# Mutating a nanobody against O67189

Target, UniProt O67189: METTIFQFQKTFFTKPPKERVFVLHGEEQYLIRTFLSKLKEKYGENYTVLWGDEISEEEFYTALSETSIFGGSKEKAVVIYNFGDFLKKLGRKKKEKERLIKVLRNVKSNYVFIVYDAKLQKQELSSEPLKSVASFGGIVVANRLSKERIKQLVLKKFKEKGINVENDALEYLLQLTGYNLMELKLEVEKLIDYASEKKILTLDEVKRVAFSVSENVNVFEFVDLLLLKDYEKALKVLDSLISFGIHPLQIMKILSSYALKLYTLKRLEEKGEDLNKAMESVGIKNNFLKMKFKSYLKANSKEDLKNLILSLQRIDAFSKLYFQDTVQLLRDFLTSRLEREVVKNTSHGG

Starting nanobody (VHH): QVQLQESGGGLVQPGGSLRLSCAASGFTFSSYDMSWVRQAPGEGREWVSYISDSGGETYYADSVKGRFTIARDNVKNTLYLLMDSLKSDDTAVYYCAREDYDWDFTAYFDHWGQGTQVTVSS

The two are predicted to dock like this:
Amino acid sequence: METTIFQFQKTFFTKPPKERVFVLHGEEQYLIRTFLSKLKEKYGENYTVLWGDEISEEEFYTALSETSIFGGSKEKAVVIYNFGDFLKKLGRKKKEKERLIKVLRNVKSNYVFIVYDAKLQKQELSSEPLKSVASFGGIVVANRLSKERIKQLVLKKFKEKGINVENDALEYLLQLTGYNLMELKLEVEKLIDYASEKKILTLDEVKRVAFSVSENVNVFEFVDLLLLKDYEKALKVLDSLISFGIHPLQIMKILSSYALKLYTLKRLEEKGEDLNKAMESVGIKNNFLKMKFKSYLKANSKEDLKNLILSLQRIDAFSKLYFQDTVQLLRDFLTSRLEREVVKNTSHGG
Amino acid sequence: QVQLQESGGGLVQPGGSLRLSCAASGFTFSSYDMSWVRQAPGEGREWVSYISDSGGETYYADSVKGRFTIARDNVKNTLYLLMDSLKSDDTAVYYCAREDYDWDFTAYFDHWGQGTQVTVSS
Repeated sequence: METTIFQFQKTFFTKPPKERVFVLHGEEQYLIRTFLSKLKEKYGENYTVLWGDEISEEEFYTALSETSIFGGSKEKAVVIYNFGDFLKKLGRKKKEKERLIKVLRNVKSNYVFIVYDAKLQKQELSSEPLKSVASFGGIVVANRLSKERIKQLVLKKFKEKGINVENDALEYLLQLTGYNLMELKLEVEKLIDYASEKKILTLDEVKRVAFSVSENVNVFEFVDLLLLKDYEKALKVLDSLISFGIHPLQIMKILSSYALKLYTLKRLEEKGEDLNKAMESVGIKNNFLKMKFKSYLKANSKEDLKNLILSLQRIDAFSKLYFQDTVQLLRDFLTSRLEREVVKNTSHGG
Repeated sequence: QVQLQESGGGLVQPGGSLRLSCAASGFTFSSYDMSWVRQAPGEGREWVSYISDSGGETYYADSVKGRFTIARDNVKNTLYLLMDSLKSDDTAVYYCAREDYDWDFTAYFDHWGQGTQVTVSS
């Protein structure tokens, strides 16, 4: 079948289709991420994410096999990112591609979602294995919403809450976010909370409250919260990053880079080096970043940074040696740190 | 006030053709994605076809692909369904439906026309 994500969502959660394998693609990636978030809510622990650049052929086929957990035939939702990278690992061998198509055709108990980060062209959809998936499964497209529809949706939301937004304030908000649905949802909800008593929003108020957030800022926000030891908020941002399809290796790369730079800066300070020059020597030249790194140095001892680096190295090693989910390992690390923080706070005699 | 009014239904022989129209008023038609949905006697509603607000994207249910064509005229605020090679299984009431979104950006049909009857009989 071939349909829109809107039509697909109307039926999938109420009257599931016969098909078991779906390709999700499109220009409006937030709609795909929203669908996957609802899917995760439905399937809970039976929601599985696979990264095509990290997973072996054997692990991939095992993950697509029947469910068998805890005495029930509970179906799983298997979500696959970077499927193109997985196809590159298979190479150009016709036999391997035919095996992949056969396995995908024979999915019986699970749902499989192959997620692309862009809109696929007709040529790509007409190539194997996607051509075969279109025949026994489904192709689901998330098209871009028009600017006028986005504007009307935002205006409708303010009206539902009884908030009168000035026209210039609304236009500023739409332009500030570039009509990005994720940013708009977050900023509108903040503005509703801000205006809950006043019931009016002016341009000046929107300028003070709203700001633009990019995908890269979200990864840096996670790193910032972790390094400032706000583990509860860091866990929340991590879950958001994963639901938006941010690759766990990108998260680990940025976090490890920051931890190593901070450890180096601690050592250079011990040697009496000027902090500004030390920061430039590890590639921190921007005044905003220098200010942030000063905050990280205040919040973390040299021992804290050493333990963080060792923990990140262990997460990387366990991911490779035991084929464990990098995201789950990172989540477990943060949960452990949060539990230690709670124990410290409750052990003060109150 | 949103209004959708279908026309062009009727009785036709198998293999015949019909053109359905849906006149839209009370809203900015060119800003909305539109669908055709049909209901056969004693059956639930079945989505037939979708067209994007600009008309640049179209999708069809497998049961009608290659036989039906959805189109829109954003100047005349009119949605069309061109039905060729009609079969007895196409007998249904055909509805024009407007797509809207909730705050989680999940689509639903918020307004429907009255429907037009299409009957395919030998």

The site is mostly helical and combines exposed hydrophobic residues (target F6, Y30, L31, L153, L181) with several basic ones (target K38, R149, K156, K185). The binder's CDR3 covers this surface, CDR1 sits beside target R149, and CDR2 reaches the strands around target T4 and V141.

Residues are numbered sequentially along each chain, with no antibody scheme. All structures and binding effects here are computed rather than measured, so they may be mistaken.

## Trial 1: E57S/Y101F

With E57S/Y101F, predicted affinity rises sharply, and this design becomes the current lead. In CDR3, F101 keeps the tyrosine's packing against target L145, R149 and L153 and adds target F6. In CDR2, S57 gives up a salt bridge to target K119 and only grazes target N143. The CDR3 backbone also gains hydrogen bonds to target Q9 and K38.

Dropping the hydroxyl plausibly suits the largely hydrophobic surroundings of position 101, but the two mutations arrive together, so neither can take the credit.

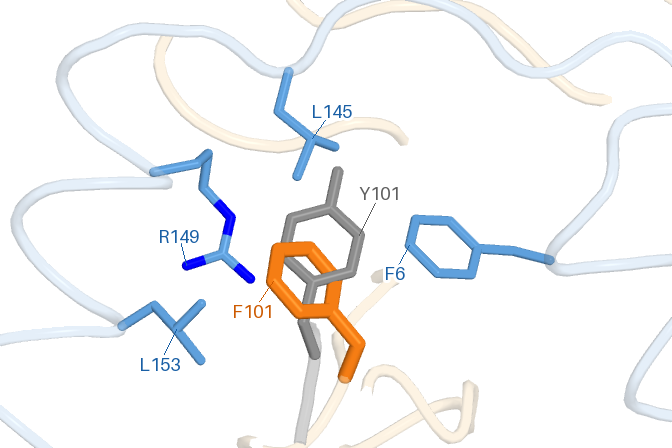
Y101F among target F6, L145, R149 and L153, with the old side chain gray, the new one orange and target residues blue. Throughout, dashed lines are the polar contacts of just the one model drawn; the text goes by what most predictions agree on, which may be fewer bonds.

## Trial 2: D33E/S35D/S57E

D33E/S35D/S57E weakens predicted binding and is dropped. In CDR1, where neither original residue holds a steady contact, E33 forms a salt bridge with target R149 and D35 brushes target Q7. E57 regains the bridge to target K119 and hydrogen bonds to target N143, while binder A107 loses a backbone hydrogen bond to target Q9. The new charge pairs may not repay the cost of stripping water from them.

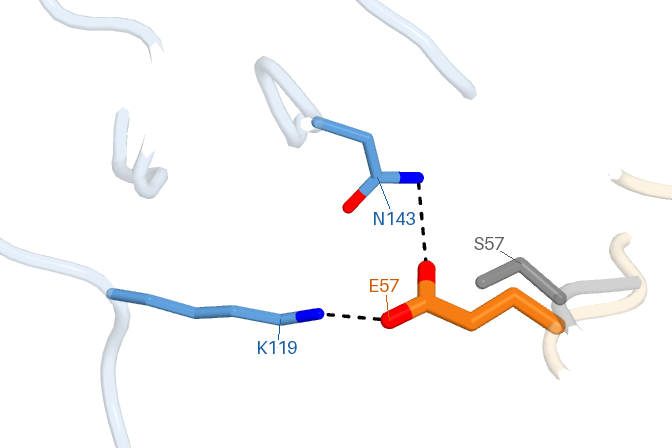
S57E beside target K119 and N143.

## Trial 3: D102L/D104H/T106W

After D102L/D104H/T106W in CDR3, predicted affinity falls steeply, so the current lead stays. Beforehand, D104 pairs with target K185, D104 and T106 both hydrogen bond to target K38, and D102 just reaches target L153. The mutant cannot be placed reliably, so its contacts are unknown. Replacing the lysines' polar partners with bulkier rings is a possible cause.

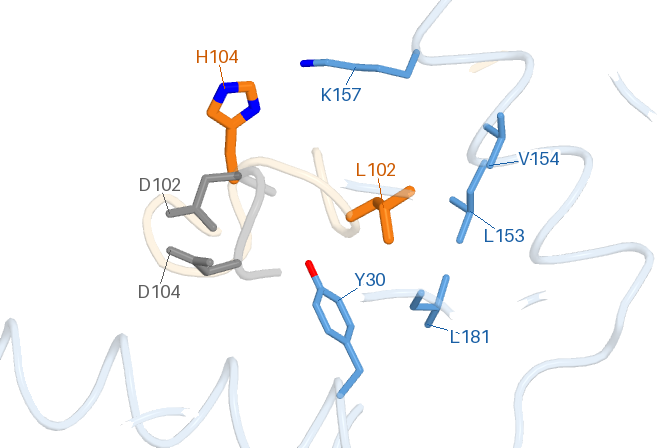
D102L and D104H near target Y30, L153, V154, K157 and L181, with the old binder laid onto the new pose.

## Trial 4: F101V/W103D/Y108D

F101V/W103D/Y108D makes predicted binding far weaker and is discarded. In the current lead, F101 fills a hydrophobic patch, W103 lies against target L153, V154, K157, K185 and V188 while hydrogen bonding to target E189, and Y108 hydrogen bonds to target K156. No trustworthy pose emerges for the mutant, probably because valine and two aspartates cannot replace so much aromatic surface in CDR3.

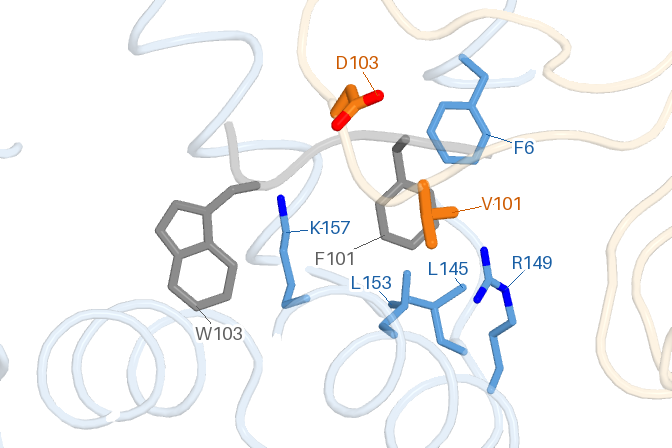
W103D and F101V near target F6, L145, R149, L153 and K157, with the old binder superposed on the new pose.

## Trial 5: Y32H/S57Y/Y108T

Y32H/S57Y/Y108T raises predicted affinity slightly, and all three mutations carry forward. Y57 spreads across target E2, T3, T4 and V141, strand residues that serine does not reach, partly taking over from binder Y59. Binder Y50 gains a hydrogen bond to target T4.

In CDR1, H32 stays against target R149 but loses the hydrogen bond to target Q152, and T108 loses the one to target K156. The added packing may outweigh these losses.

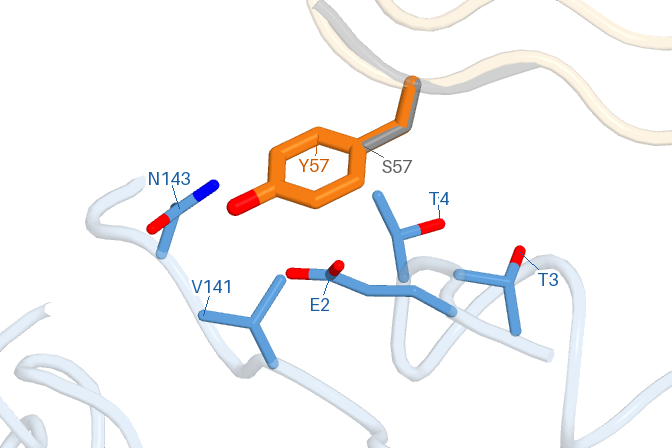
S57Y with target E2, T3, T4, V141 and N143, the old binder overlaid on the new pose.

## Trial 6: S54E

With S54E in CDR2, predicted binding is slightly weaker, so serine stays. Neither side chain makes a lasting contact with the target. Elsewhere, binder F105 gains packing on target K185 and binder A107 loses it on target F6, but the contacts offer no clear explanation.

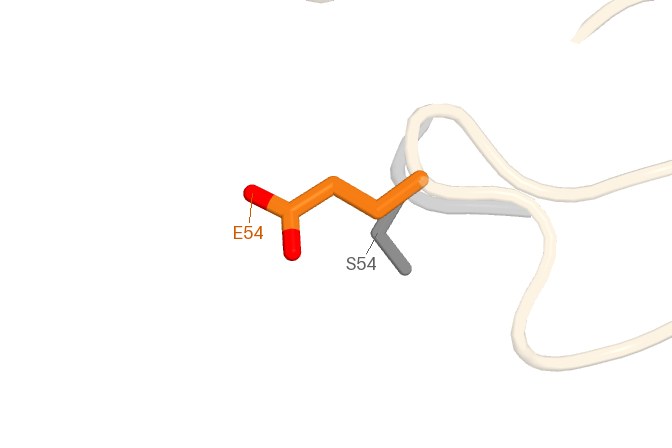
S54E, with no target residue close enough to draw.

## Trial 7: H32Y

Reverting with H32Y leaves predicted affinity essentially unchanged, and the current lead keeps histidine. Both rings rest against target R149, suggesting that either flat side chain serves. Binder A107 again loses its packing on target F6, so that loss alone need not be costly.

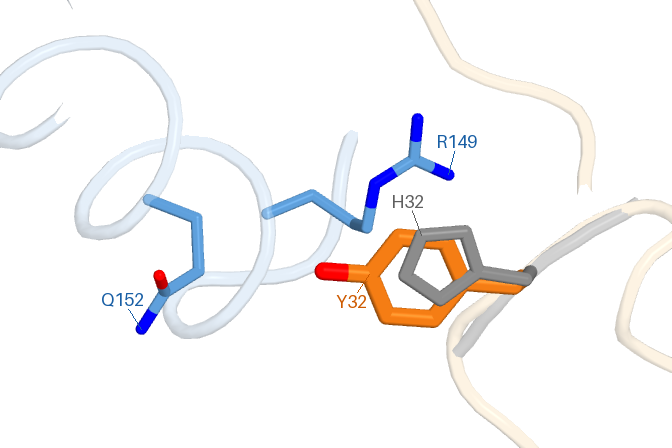
H32Y beside target R149 and Q152.

## Trial 8: D33E

Tested alone, D33E lowers predicted affinity and is not kept. D33 only skims target F6 and R149, whereas the longer glutamate forms a salt bridge with that arginine. Target R149 already has an acidic partner in binder D100, so another may add little while crowding negative charges together.

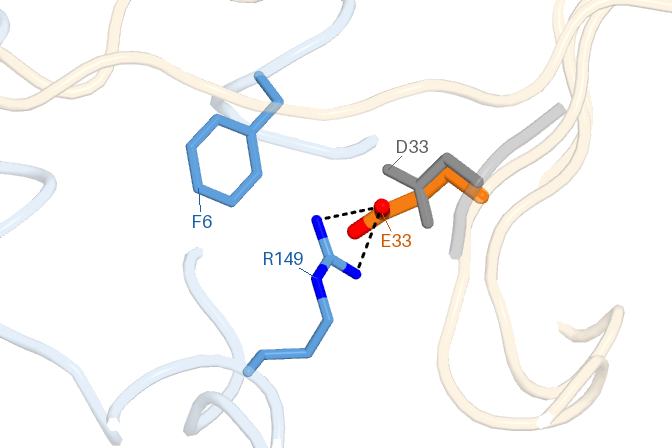
D33E next to target F6 and R149.

## Trial 9: Y59W

Y59W in CDR2 gives weaker predicted binding, so tyrosine remains. Tryptophan preserves the packing on target M1 and Q7 and adds target T3, while binder A107 slips off target F6. These contacts do not readily explain the drop, though the larger ring may fit less comfortably.

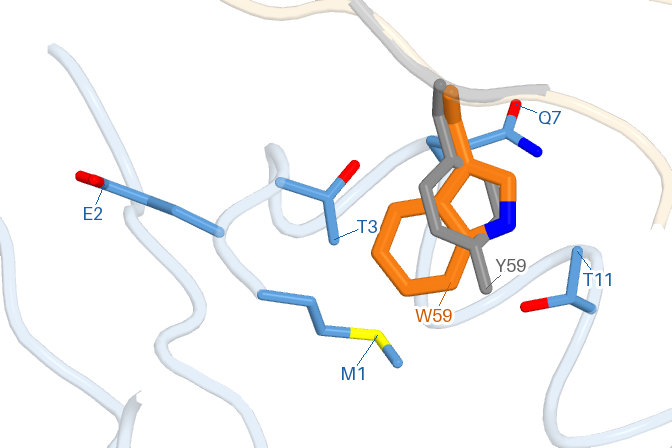
Y59W with target M1, E2, T3, Q7 and T11.

## Trial 10: D33E/Y57E

For D33E/Y57E, predicted affinity holds about level, and the current lead stands. E33 bridges to target R149 again. E57 trades the tyrosine's strand packing for a salt bridge with target K119 and contact with target N143, and neighboring CDR1 and CDR2 contacts rearrange. Since D33E alone is unfavorable, E57 appears to compensate in this setting.

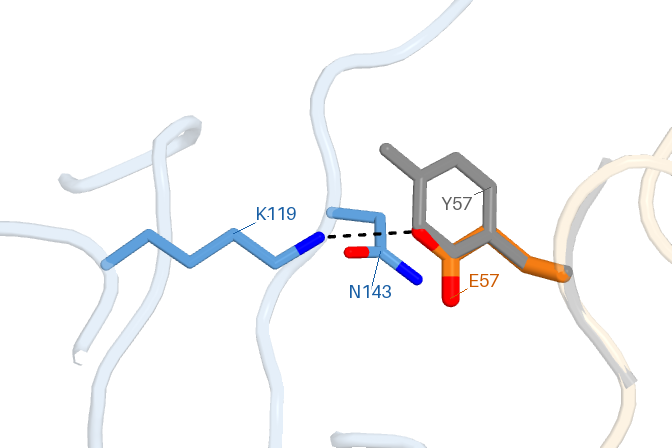
Y57E near target K119 and N143, with the old binder laid onto the new pose.

## Trial 11: T108Y

T108Y makes predicted binding slightly stronger and joins the current lead. Threonine has no steady target contact here, while the restored tyrosine hydrogen bonds to target K156, so its longer reach probably helps. With H32Y neutral, this also points to S57Y as the likely source of the gain in trial 5.

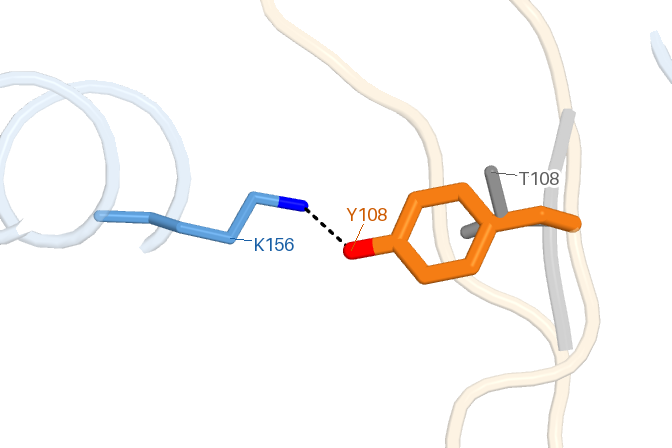
T108Y beside target K156.

## Trial 12: H32Y/A107S/F109H

When H32Y/A107S/F109H goes in, predicted affinity falls, and the set is rejected. Y32 still lies on target R149. In CDR3, S107 loosens the alanine's packing against target F6 and K10, and H109, like phenylalanine, hardly meets that lysine. Framework residue W47 loses contact with target Q7. Given trial 7, the more polar CDR3 residues are the likelier cause, though their effects cannot be separated.

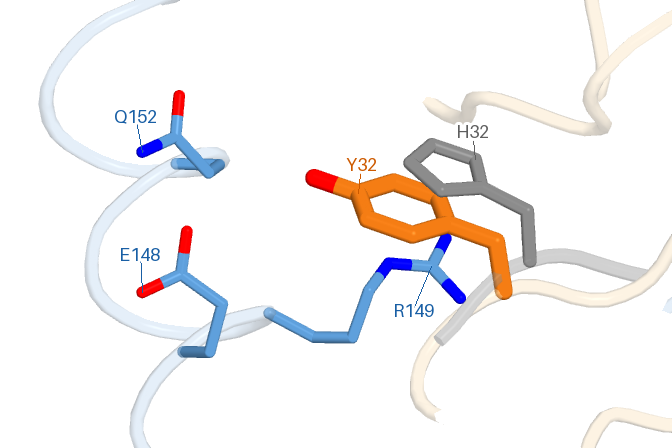
H32Y with target E148, R149 and Q152.

## Trial 13: Y50L

Y50L in CDR2 costs a little predicted affinity and is left out. Tyrosine packs against target T4 and Q7 and hydrogen bonds to the threonine. Leucine, shorter and without a hydroxyl, makes only glancing contact with both, which may explain the decline. Binder S31 and H32 also lose their hold on target R149.

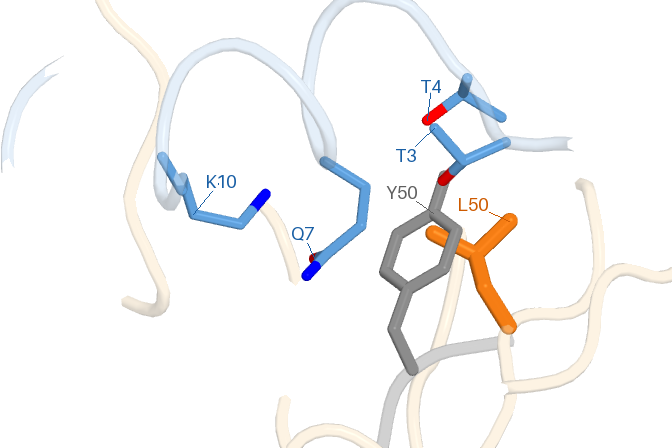
Y50L near target T3, T4, Q7 and K10.

## Trial 14: A107F

With A107F, predicted binding is weaker, so alanine stays. Its methyl group sits against target F6 and K10, whereas phenylalanine keeps only the lysine. Binder E99 loses its salt bridge to target K10, and binder W47 leaves target Q7. The ring seems too large to fit without disturbing its neighbors.

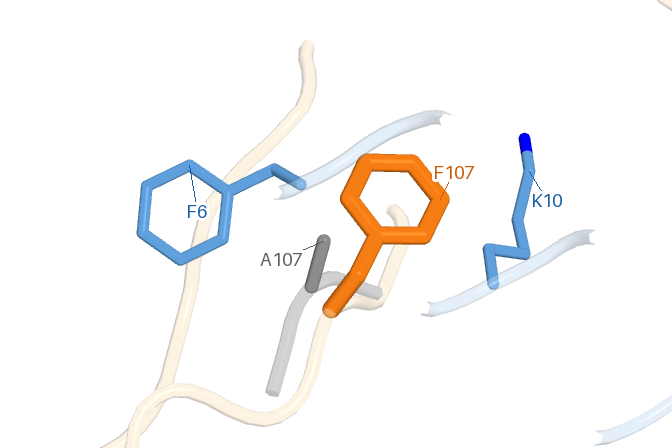
A107F beside target F6 and K10.

## What this target wants from a binder

The best design comes from trial 11. It carries Y32H/E57Y/Y101F relative to the start, and its predicted binding is far stronger.

Final sequence: QVQLQESGGGLVQPGGSLRLSCAASGFTFSSHDMSWVRQAPGEGREWVSYISDSGGYTYYADSVKGRFTIARDNVKNTLYLLMDSLKSDDTAVYYCAREDFDWDFTAYFDHWGQGTQVTVSS

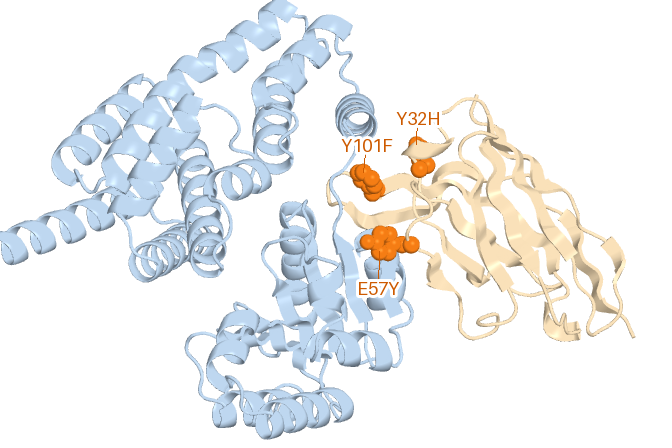
The final complex, with the target pale blue, the binder pale orange and side chains that differ from the start as orange spheres.

The predictions favor an aromatic CDR3 core, with F101, W103 and F105 covering the hydrophobic surface around target L153. Polar partners for the target's basic residues surround it: binder E99 for target K10, D100 for target R149 and K156, D104 for target K185, T106 for target K38 and Y108 for target K156. Position 107 does best with a small, nonpolar alanine.

In CDR2, the predictions favor tyrosines at 50, 57 and 59 along the target's N-terminal residues, although glutamate at 57 is tolerated alongside E33. Position 32 accepts histidine or tyrosine.

They argue against stripping CDR3 of its aromatics or its lysine partners, enlarging positions 59 or 107, and making D33E on its own. As that mutation shows, a new salt bridge does not guarantee higher predicted affinity.